# Reshaping a Nanobody Surface Against an XisI-like Protein

The target was an XisI-like fdxN element excision controlling factor protein from Cyanophyceae.

Target sequence: METLTYKQLIQDIIQNYADKHPQNQPIETQIVFDPQNHHYLLLYVGWEGEKQIYGCPIHVDIKDNKFWIQRDFTEEGIASQLLEAGVSKENIVLGFRSPFNRQFTDFAAS

Starting nanobody, numbered straight along the chain: QVKLEESGGGSVQTGGSLRLTCAASGRTSSIVAMGWFRQAPGKEREFVSGILRKFSITGYADSVKGRFTISRDNAKNTVDLQMNSLKPEDTAIYYCAAQRNLRDFEDEEGYDYWGQGTQVTVSS

Folding the sequences together gives this model.
Amino acid sequence: METLTYKQLIQDIIQNYADKHPQNQPIETQIVFDPQNHHYLLLYVGWEGEKQIYGCPIHVDIKDNKFWIQRDFTEEGIASQLLEAGVSKENIVLGFRSPFNRQFTDFAAS
Amino acid sequence: QVKLEESGGGSVQTGGSLRLTCAASGRTSSIVAMGWFRQAPGKEREFVSGILRKFSITGYADSVKGRFTISRDNAKNTVDLQMNSLKPEDTAIYYCAAQRNLRDFEDEEGYDYWGQGTQVTVSS
């Protein structure tokens, strides 16, 4: 199964999130798309006074034609957006949950 | 339980334009993507363009990029294909198709519903 549409979908989801959640300087928003190795991330990097800001609200990988949600701190939820786009539950893995705990979700365990 | 009906086909001269419309009826809420394919005489059916129902994601075959534009109207359950700068090579039967589960737009086997087709003829 070709995954070109999956790559476009996750990039659009992450880009739209970044556009809707701009950060105030000096915090930088970094979008990291690696379609060759199938990693799609959004990072916040910077400082507020003496407090370092380094976070990754979104990290999704594509493995074997499935979305692996490794990190999702969004209010809307990455999984719900994928389902709305028509991605089957069997092609979504909640990677932020242990392999044991994934068995008690409606999504794929691996 | 989904019916797709194409309209807007016809004959035009090279350089002309046509607009195709595909109307979906029935259990249209199950549709997540729609697309256009075409089949010229003596050739295999080929992908032309696709669009997601709820996201601004489209795809185009290389042969039509820049000349064709796909769009949707979810309130009317329609998808349009605006075809500009038409060439004789665009002559074909154009088929509307729809996916229930998201697959790549080019994946012909990923489309669960198909229309009857509409003829487009481009003369020199």

Every structure and every effect on binding described here was computed by a predictive model, and no experiment has confirmed any of it.

## The acidic stretch of CDR3

The first mutant carried p.Asp107Ser, a substitution in CDR3, the third binding loop of the nanobody. Asp107 had no steady contact with the target in the starting design, which served as the current lead. Making this substitution was predicted to leave binding about where it was, so the starting design stayed in place. Ser107 also found no lasting partner. A residue that touches nothing has little to lose when its charge is removed, which probably explains the flat result.

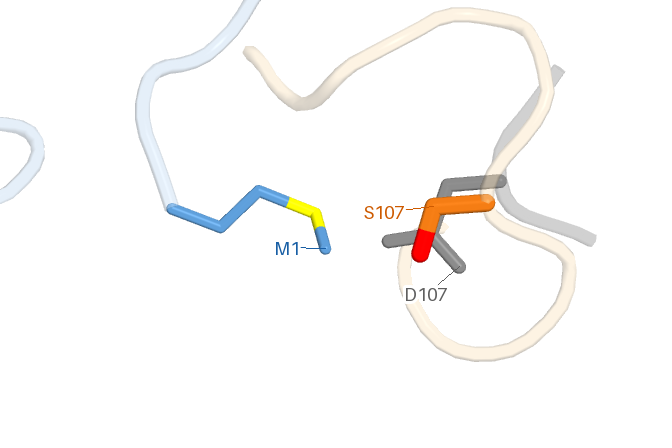
Close-up of p.Asp107Ser, with the old side chain in gray, the new one in orange and the target's Met1 in blue. Throughout, dashed lines are the polar contacts of just the one model drawn; the text counts only contacts that most of the models share.

The next mutant, p.Asp104Val, changed a much busier CDR3 position. The side chain of Asp104 hydrogen-bonded to the target backbone at Leu4 and Thr5, made a further hydrogen bond to Thr5, and lay against Glu2 and Thr3, although Glu2 carries the same negative charge. The p.Asp104Val substitution yielded a binder that, compared to the current lead, was predicted to grip the target less firmly, and it was not kept. The model gave no dependable placement for this mutant, so its new contacts cannot be read. The likely reason is that valine, being nonpolar, cannot replace the hydrogen bonds of the acid.

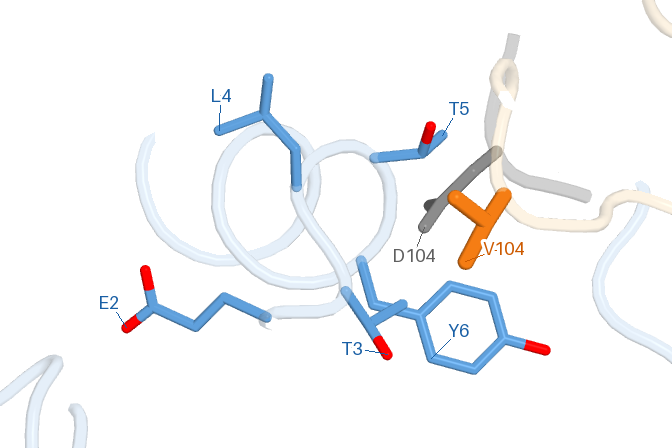
Close-up of p.Asp104Val beside target residues Glu2, Thr3, Leu4, Thr5 and Tyr6.

## Between CDR2 and CDR3

Two substitutions in CDR2, the second binding loop, came together in the next mutant: p.Leu52Ile and p.Phe55Ser. In the current lead, Leu52 only grazed the target's Leu9, while Phe55 lay against Leu9, Ile13 and Ala85. The pair was evaluated for its effect on binding to the target, and the computed call was strongly unfavorable. The starting design remained the lead. No trustworthy pose emerged, and the two effects cannot be separated. Still, replacing a large aromatic ring with a small polar side chain plausibly cost the binder its hold on that greasy patch.

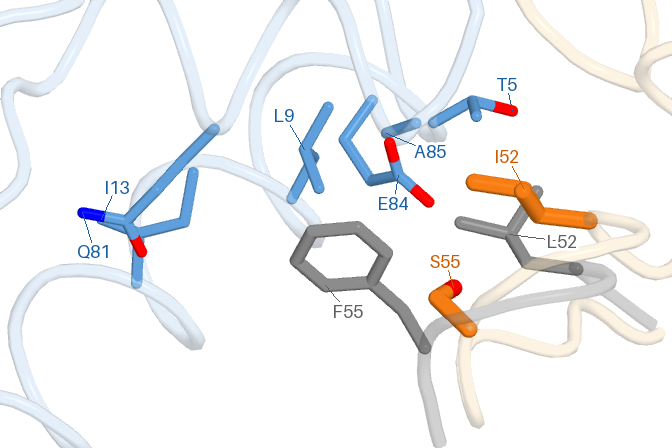
Close-up of p.Phe55Ser and p.Leu52Ile near target residues Thr5, Leu9, Ile13, Gln81, Glu84 and Ala85.

Position 104 in CDR3 was then changed again, this time by p.Asp104Thr. The residue being replaced was the same aspartate, with its hydrogen bonds to Leu4 and Thr5 and its contacts with Glu2 and Thr3. Entry — p.Asp104Thr, binder against the target: a predicted regression from the current lead, which was therefore retained. Once more the mutant's pose was too uncertain to list contacts. Threonine is polar and can hydrogen-bond, but it has no charged carboxylate. Set beside the valine result, this suggests that the acid group itself mattered.

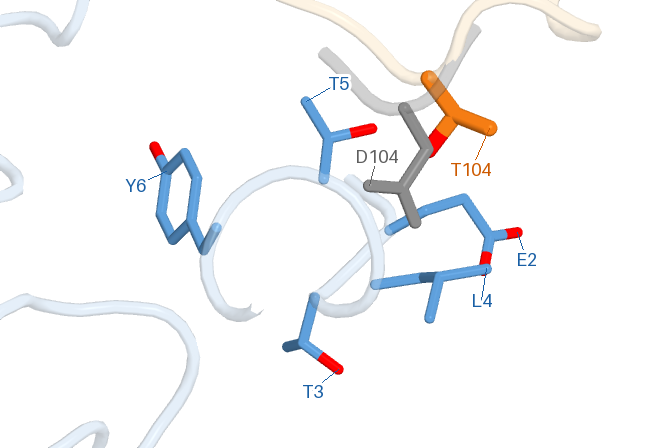
Close-up of p.Asp104Thr with target residues Glu2, Thr3, Leu4, Thr5 and Tyr6.

In CDR2, the next mutant carried p.Ser56Pro. Ser56 had made only a glancing contact with the target's Asp12, which sits on a helix. Benchmarked against the current lead, the p.Ser56Pro variant ranked higher for predicted binding, and it became the new current lead. Pro56 settled against Asp12, and nearby Thr58 of the binder gained a hydrogen bond from its backbone to Gln8 of the target. The bulkier proline probably filled space that serine had left open.

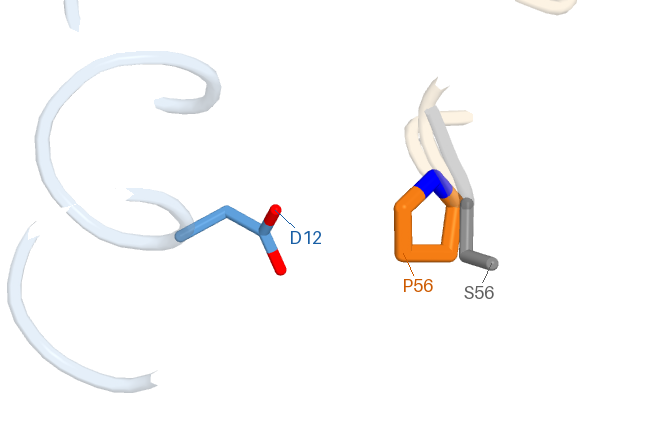
Close-up of p.Ser56Pro facing the target's Asp12.

With Pro56 in place, p.Phe55Lys was introduced next door. In this lead Phe55 rested on Leu9, Ile13, Glu84 and Ala85 of the target. Making p.Phe55Lys in this binder was predicted to bring binding down, so Phe55 was kept. Lys55 still touched Leu9 and formed a salt bridge with Asp12, but the contacts with Ile13, Glu84 and Ala85 were gone. Binder residues Lys54 and Pro56 also lost their packing, on Glu84 and Asp12 respectively. A new charge pairing apparently did not make up for the missing aromatic surface.

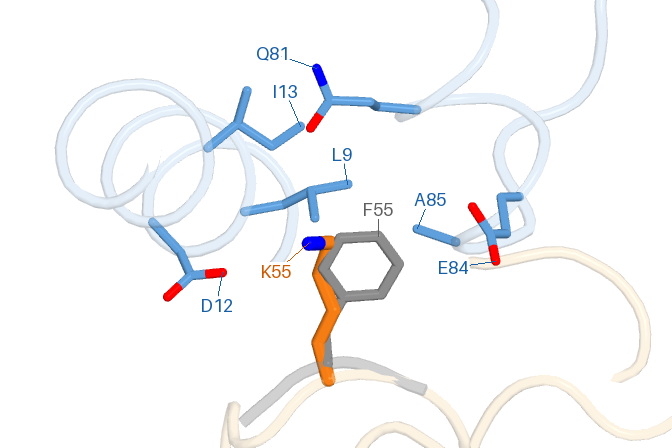
Close-up of p.Phe55Lys among target residues Leu9, Asp12, Ile13, Gln81, Glu84 and Ala85.

The following mutant combined p.Ile57Val in CDR2 with p.Asn101Thr in CDR3. Ile57 had packed on Gln8 and Asp12 of the target, while Asn101 had hydrogen-bonded to Ser88 in a target loop. Together, the substitutions yielded a binder that, compared to the current lead, was predicted to grip the target more firmly. Both were carried forward. Val57 kept the contacts with Gln8 and Asp12, whereas Thr101 merely brushed Gly86 and Ser88, and Asp104 no longer packed on Leu4. The listed contacts do not explain the gain, and neither substitution can be credited alone.

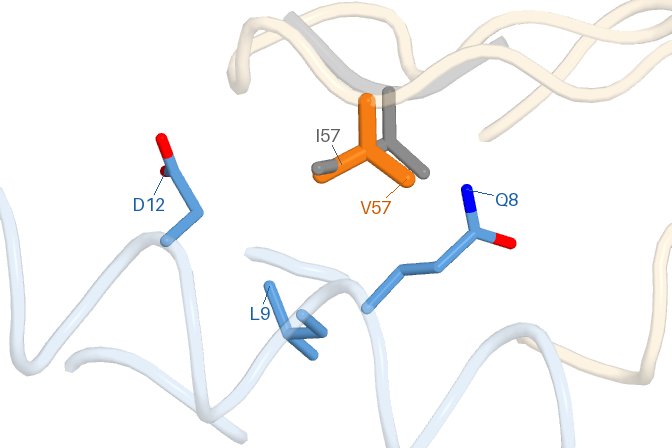
Close-up of p.Ile57Val near target residues Gln8, Leu9 and Asp12.

## Along CDR3

Position 107 came up again with p.Asp107Tyr. In the updated lead, Asp107 had no more than a light touch on the target's Met1. The substitution was evaluated for its effect on binding to the target, and the predicted call was neutral, so Asp107 stayed. Tyr107 made no steady contact, and binder residue Phe105 stopped packing on Thr5. As with the earlier serine, the near absence of contact at 107 probably explains why even a large aromatic residue changed so little.

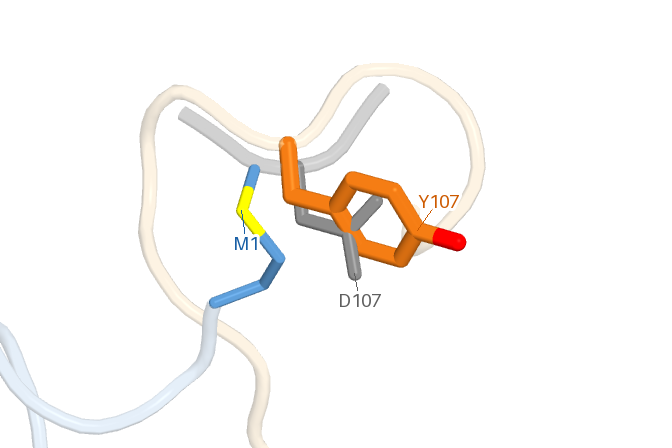
Close-up of p.Asp107Tyr near the target's Met1.

The next mutant, p.Arg103Asn, replaced a long, positively charged CDR3 side chain with a shorter, neutral one. Arg103 had only skimmed Met1 and Thr5 of the target. Entry — p.Arg103Asn, binder against the target: in the prediction, essentially no change from the current lead, which kept its arginine. Asn103 retained a faint contact with Thr5, and the neighboring Asp104 gained a hydrogen bond to Thr3. Since arginine had contributed so little contact, its length and charge were probably expendable here.

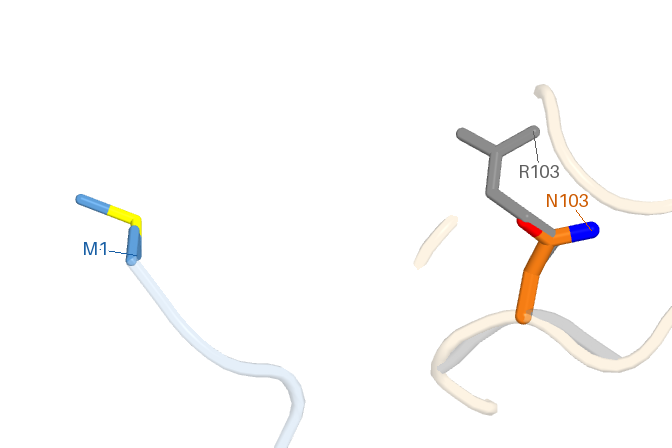
Close-up of p.Arg103Asn near the target's Met1.

Two CDR3 substitutions were then joined: p.Leu102Tyr and p.Asp104Glu. Leu102 was deeply engaged with the target, packing on Thr5, Tyr6, Ala85, Gly86 and Val87 and sharing a backbone-to-backbone hydrogen bond with Gly86. The side chain of Asp104 hydrogen-bonded to the backbone of Thr3, Leu4 and Thr5 and packed on Thr3. Benchmarked against the current lead, the double variant ranked far lower for predicted binding and was set aside. It had no reliable pose. A bulkier, aromatic tyrosine may not have fitted where leucine had been, but this mutant alone could not show which substitution did the harm.

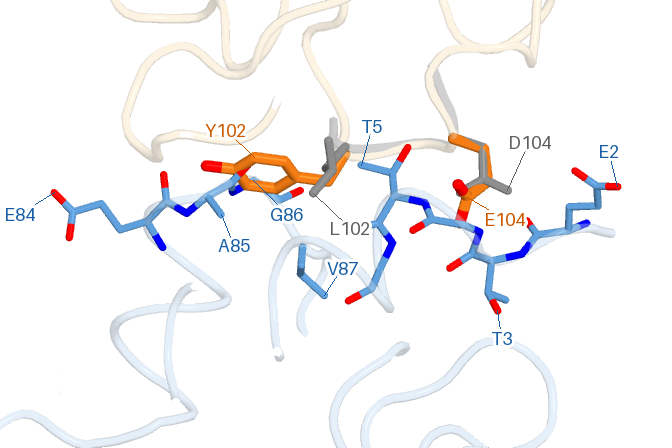
Close-up of p.Leu102Tyr and p.Asp104Glu, laid onto the earlier design's pose, with target residues Glu2 through Tyr6 and Glu84 through Val87.

One half of that pair was then made by itself: p.Asp104Glu. The starting point was the same Asp104, bonded to the backbone of Thr3, Leu4 and Thr5. Making this substitution in the binder was predicted to leave binding about level, and the current lead kept its aspartate. Glu104 reached Met1, Glu2, Thr3, Leu4 and Thr5, and kept hydrogen bonds to the backbone of Leu4 and Thr5 while adding one to Thr5 itself. Elsewhere, Val57 lost its packing on Asp12, and the backbone hydrogen bonds from Thr58 to Gln8 and from Phe105 to Thr5 disappeared. Glutamate preserves the acid group, which probably kept the binding steady. The result also shifts suspicion for the previous large loss toward Tyr102, though an effect of the combination remains possible.

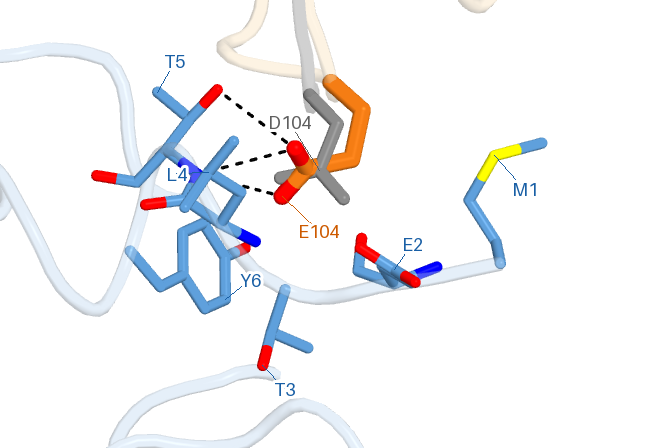
Close-up of p.Asp104Glu with target residues Met1, Glu2, Thr3, Leu4, Thr5 and Tyr6.

## Positions 55 and 105

Attention returned to CDR2 with p.Phe55Leu, which exchanged one hydrophobic residue for another. Phe55 now lay against Leu9, Ile13, Gln81, Glu84 and Ala85, bridging two target helices. The substitution yielded a binder that, compared to the current lead, was predicted to grip the target far less firmly, so phenylalanine was kept. No confident contacts could be assigned to Leu55. Leucine is greasy but smaller and not aromatic, which suggests that hydrophobicity alone was not enough at this position.

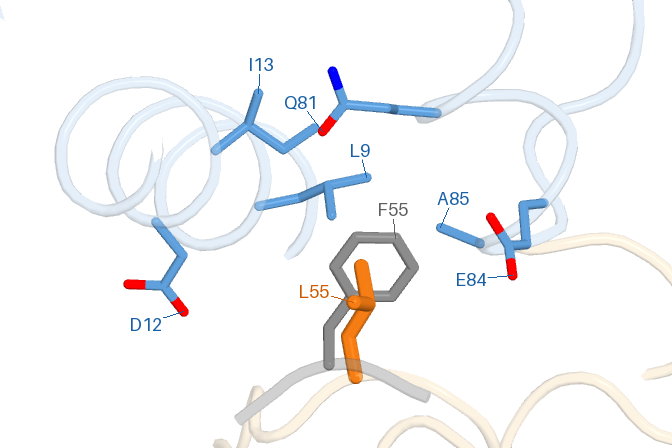
Close-up of p.Phe55Leu among target residues Leu9, Asp12, Ile13, Gln81, Glu84 and Ala85.

The same exchange was made in CDR3 as p.Phe105Leu. Phe105 had packed on the target's Thr5 and hydrogen-bonded to it through its own backbone. The substitution was evaluated for its effect on binding to the target, and the predicted call was favorable, so Leu105 entered the current lead. The backbone hydrogen bond to Thr5 survived, but the side-chain packing did not. Val57 also lost its contact with Asp12, and Asp104 lost its hydrogen bonds to the backbone of Leu4 and Thr5. These contacts give no account of the improvement.

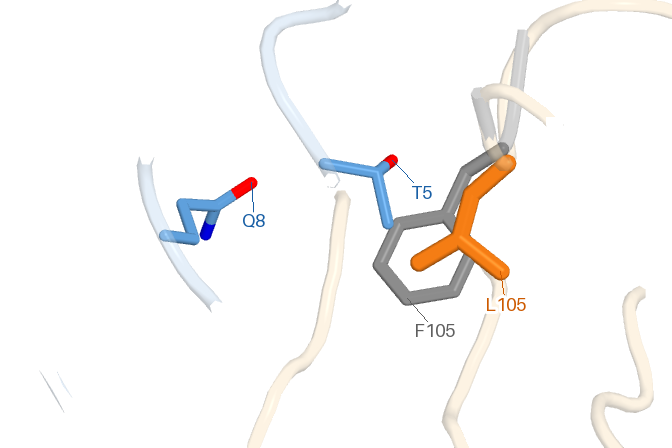
Close-up of p.Phe105Leu near target residues Thr5 and Gln8.

## Positions 34, 53 and 29

The next mutant, p.Met34Val, fell in CDR1, the first binding loop. Met34 had no steady contact with the target. Entry — p.Met34Val, binder against the target: predicted to be practically unchanged from the current lead, which was retained. Val34 did not reach the target either. Trading one hydrophobic residue for a smaller one, away from the contact surface, probably left the interface undisturbed.

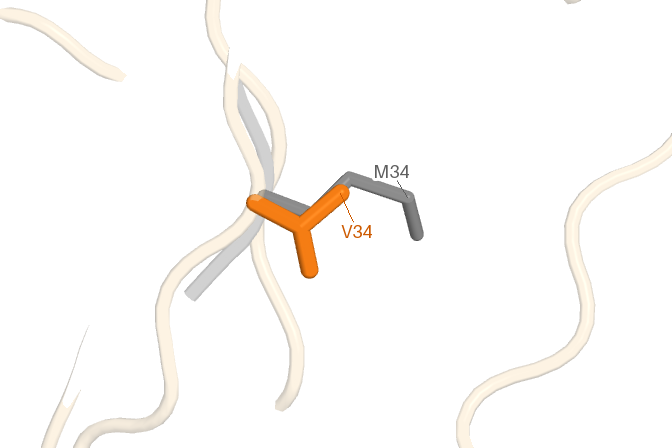
Close-up of p.Met34Val, with no target residue near enough to be shown.

In CDR2, p.Arg53Lys followed. Arg53 also lacked a steady target contact, despite sitting close in sequence to Phe55. Benchmarked against the current lead, the p.Arg53Lys variant ranked about equally for predicted binding, and arginine stayed. Lys53 remained out of contact. The substitution kept the positive charge at a position not engaged with the target, so a small effect is unsurprising.

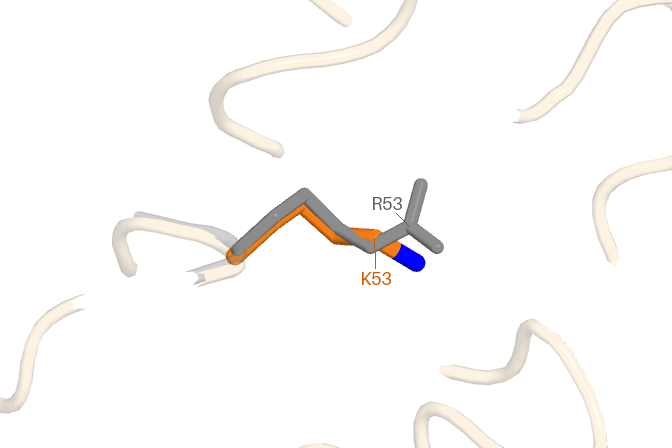
Close-up of p.Arg53Lys, with no target residue near enough to be shown.

A CDR1 double mutant then paired p.Ser29Asp with p.Met34Val. Neither original residue held a steady contact with the target. Making both substitutions in this binder was predicted to keep binding roughly where it stood, and the current lead did not change. Asp29 and Val34 both stayed clear of the target. The added negative charge at 29 was probably too remote from the interface to matter much.

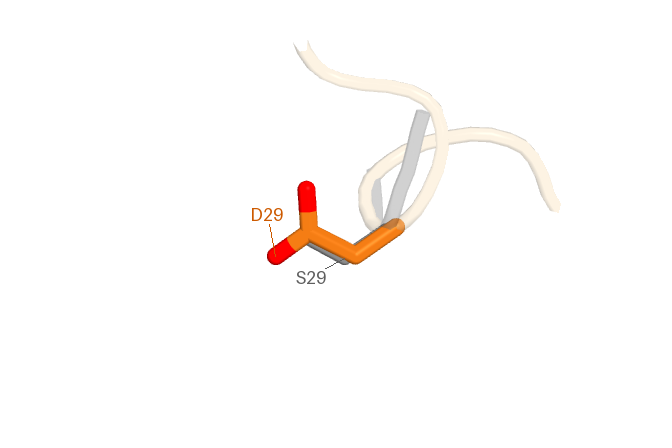
Close-up of p.Ser29Asp, with no target residue near enough to be shown.

## Positions 55, 54 and 104

The next mutant joined p.Phe55Gln in CDR2 to p.Thr101Leu in CDR3. Phe55 still covered Leu9, Ile13, Gln81, Glu84 and Ala85, while Thr101 only skirted Gly86 and Ser88. Together the substitutions yielded a binder that, compared to the current lead, was predicted to grip the target far less firmly, and neither was adopted. Gln55 kept Leu9 and Ala85 but lost the rest of the phenylalanine's footprint, and Leu101 had only a slight contact with Gly86. The loss of the aromatic ring is a plausible cause, although the pairing leaves a share for Leu101 open.

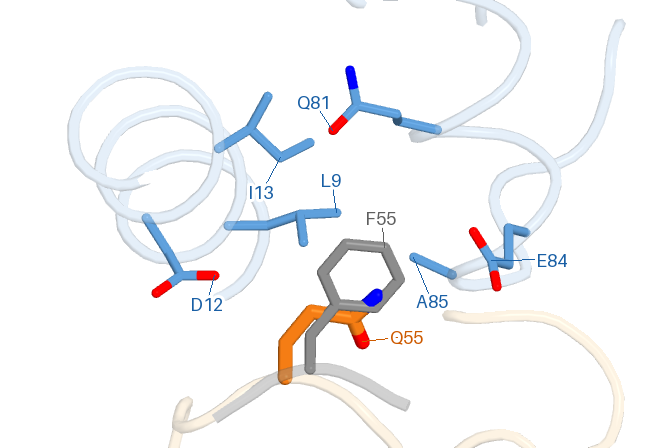
Close-up of p.Phe55Gln among target residues Leu9, Asp12, Ile13, Gln81, Glu84 and Ala85.

Beside it in CDR2, p.Lys54Asp reversed a charge. Lys54 had packed on Glu84, a negatively charged residue on a target helix. The substitution was evaluated for its effect on binding to the target, and the predicted call was unfavorable, so lysine was kept. Asp54 was left near Glu84 with a matching negative charge. Repulsion in place of attraction is the probable reason.

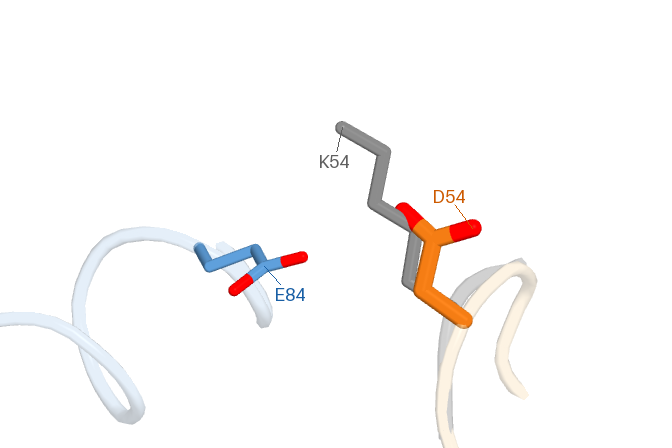
Close-up of p.Lys54Asp facing the target's Glu84.

The p.Asp104Glu substitution was then made again, now in the lead containing Leu105. Here Asp104 packed on Thr3 and hydrogen-bonded to Thr5. Entry — p.Asp104Glu, binder against the target: about the same as the current lead by prediction, so aspartate remained. Glu104 packed on Glu2, Thr3, Leu4 and Thr5, and hydrogen-bonded to Thr5 and to the backbone of Leu4, Thr5 and Tyr6. Val57 gained contact with Leu9, but Leu102 lost its packing on Thr5, and Glu106 came near the like-charged Glu2. The retained acid group probably explains the similar ranking, while the wider contacts brought no clear predicted advantage.

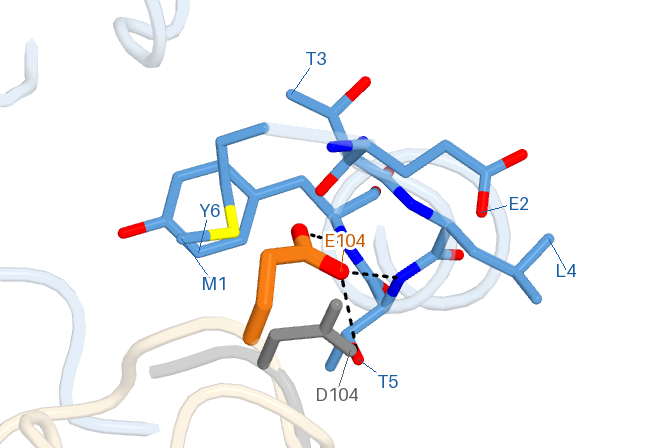
Close-up of p.Asp104Glu with target residues Met1, Glu2, Thr3, Leu4, Thr5 and Tyr6.

## The resulting binder

The best design overall was the lead carrying p.Ser56Pro, p.Ile57Val, p.Asn101Thr and p.Phe105Leu. It was predicted to bind far better than the starting nanobody, and the model placed its interface with confidence.

Final binder sequence: QVKLEESGGGSVQTGGSLRLTCAASGRTSSIVAMGWFRQAPGKEREFVSGILRKFPVTGYADSVKGRFTISRDNAKNTVDLQMNSLKPEDTAIYYCAAQRTLRDLEDEEGYDYWGQGTQVTVSS

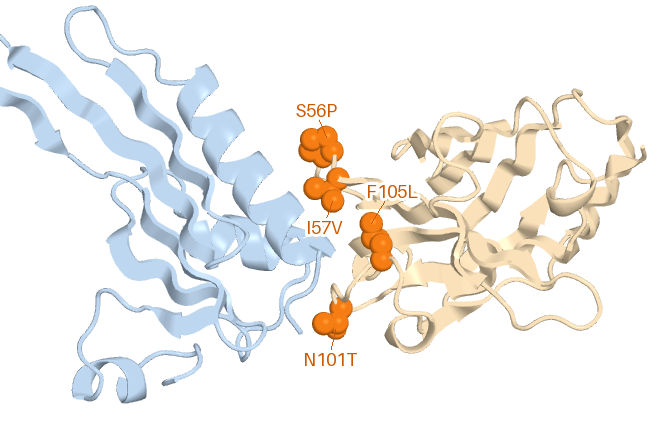
The whole final complex, with the target in pale blue, the binder in pale orange and the side chains that differ from the start as orange spheres.

## What this target wants from a binder

The predictions favor a large aromatic residue at binder position 55, set against the target's Leu9, Ile13, Gln81, Glu84 and Ala85. Leucine and lysine each lowered predicted binding there on their own. Serine and glutamine did so in combination with other substitutions. Size, grease or charge taken singly did not replace the ring.

At position 104, they favor an acid facing the start of the target's first helix. Aspartate and glutamate performed alike, while valine and threonine were predicted to be worse. Leucine is the safer choice at 102, where it packs around Tyr6 and Ala85 through Val87. The case against tyrosine there is strong but indirect, because it was tried only alongside Glu104.

Next to the acidic Glu84, position 54 favors a positive charge, and an aspartate is best avoided. Proline at 56 suits the surface by Asp12. Leucine at 105 is also favored, for reasons the contacts do not reveal. Valine at 57 and threonine at 101 are supported only as a pair.

Positions 34, 53, 103 and 107 tolerated the substitutions tried, as did 29 when changed together with 34, so they offer little predicted leverage. Val32, which touches Ala85 and Gly86, was never varied, and its importance remains open. A broader set of contacts was also no guarantee of a better prediction: Glu104 reached further without a clear gain, and Leu105 improved the ranking while contacts were lost.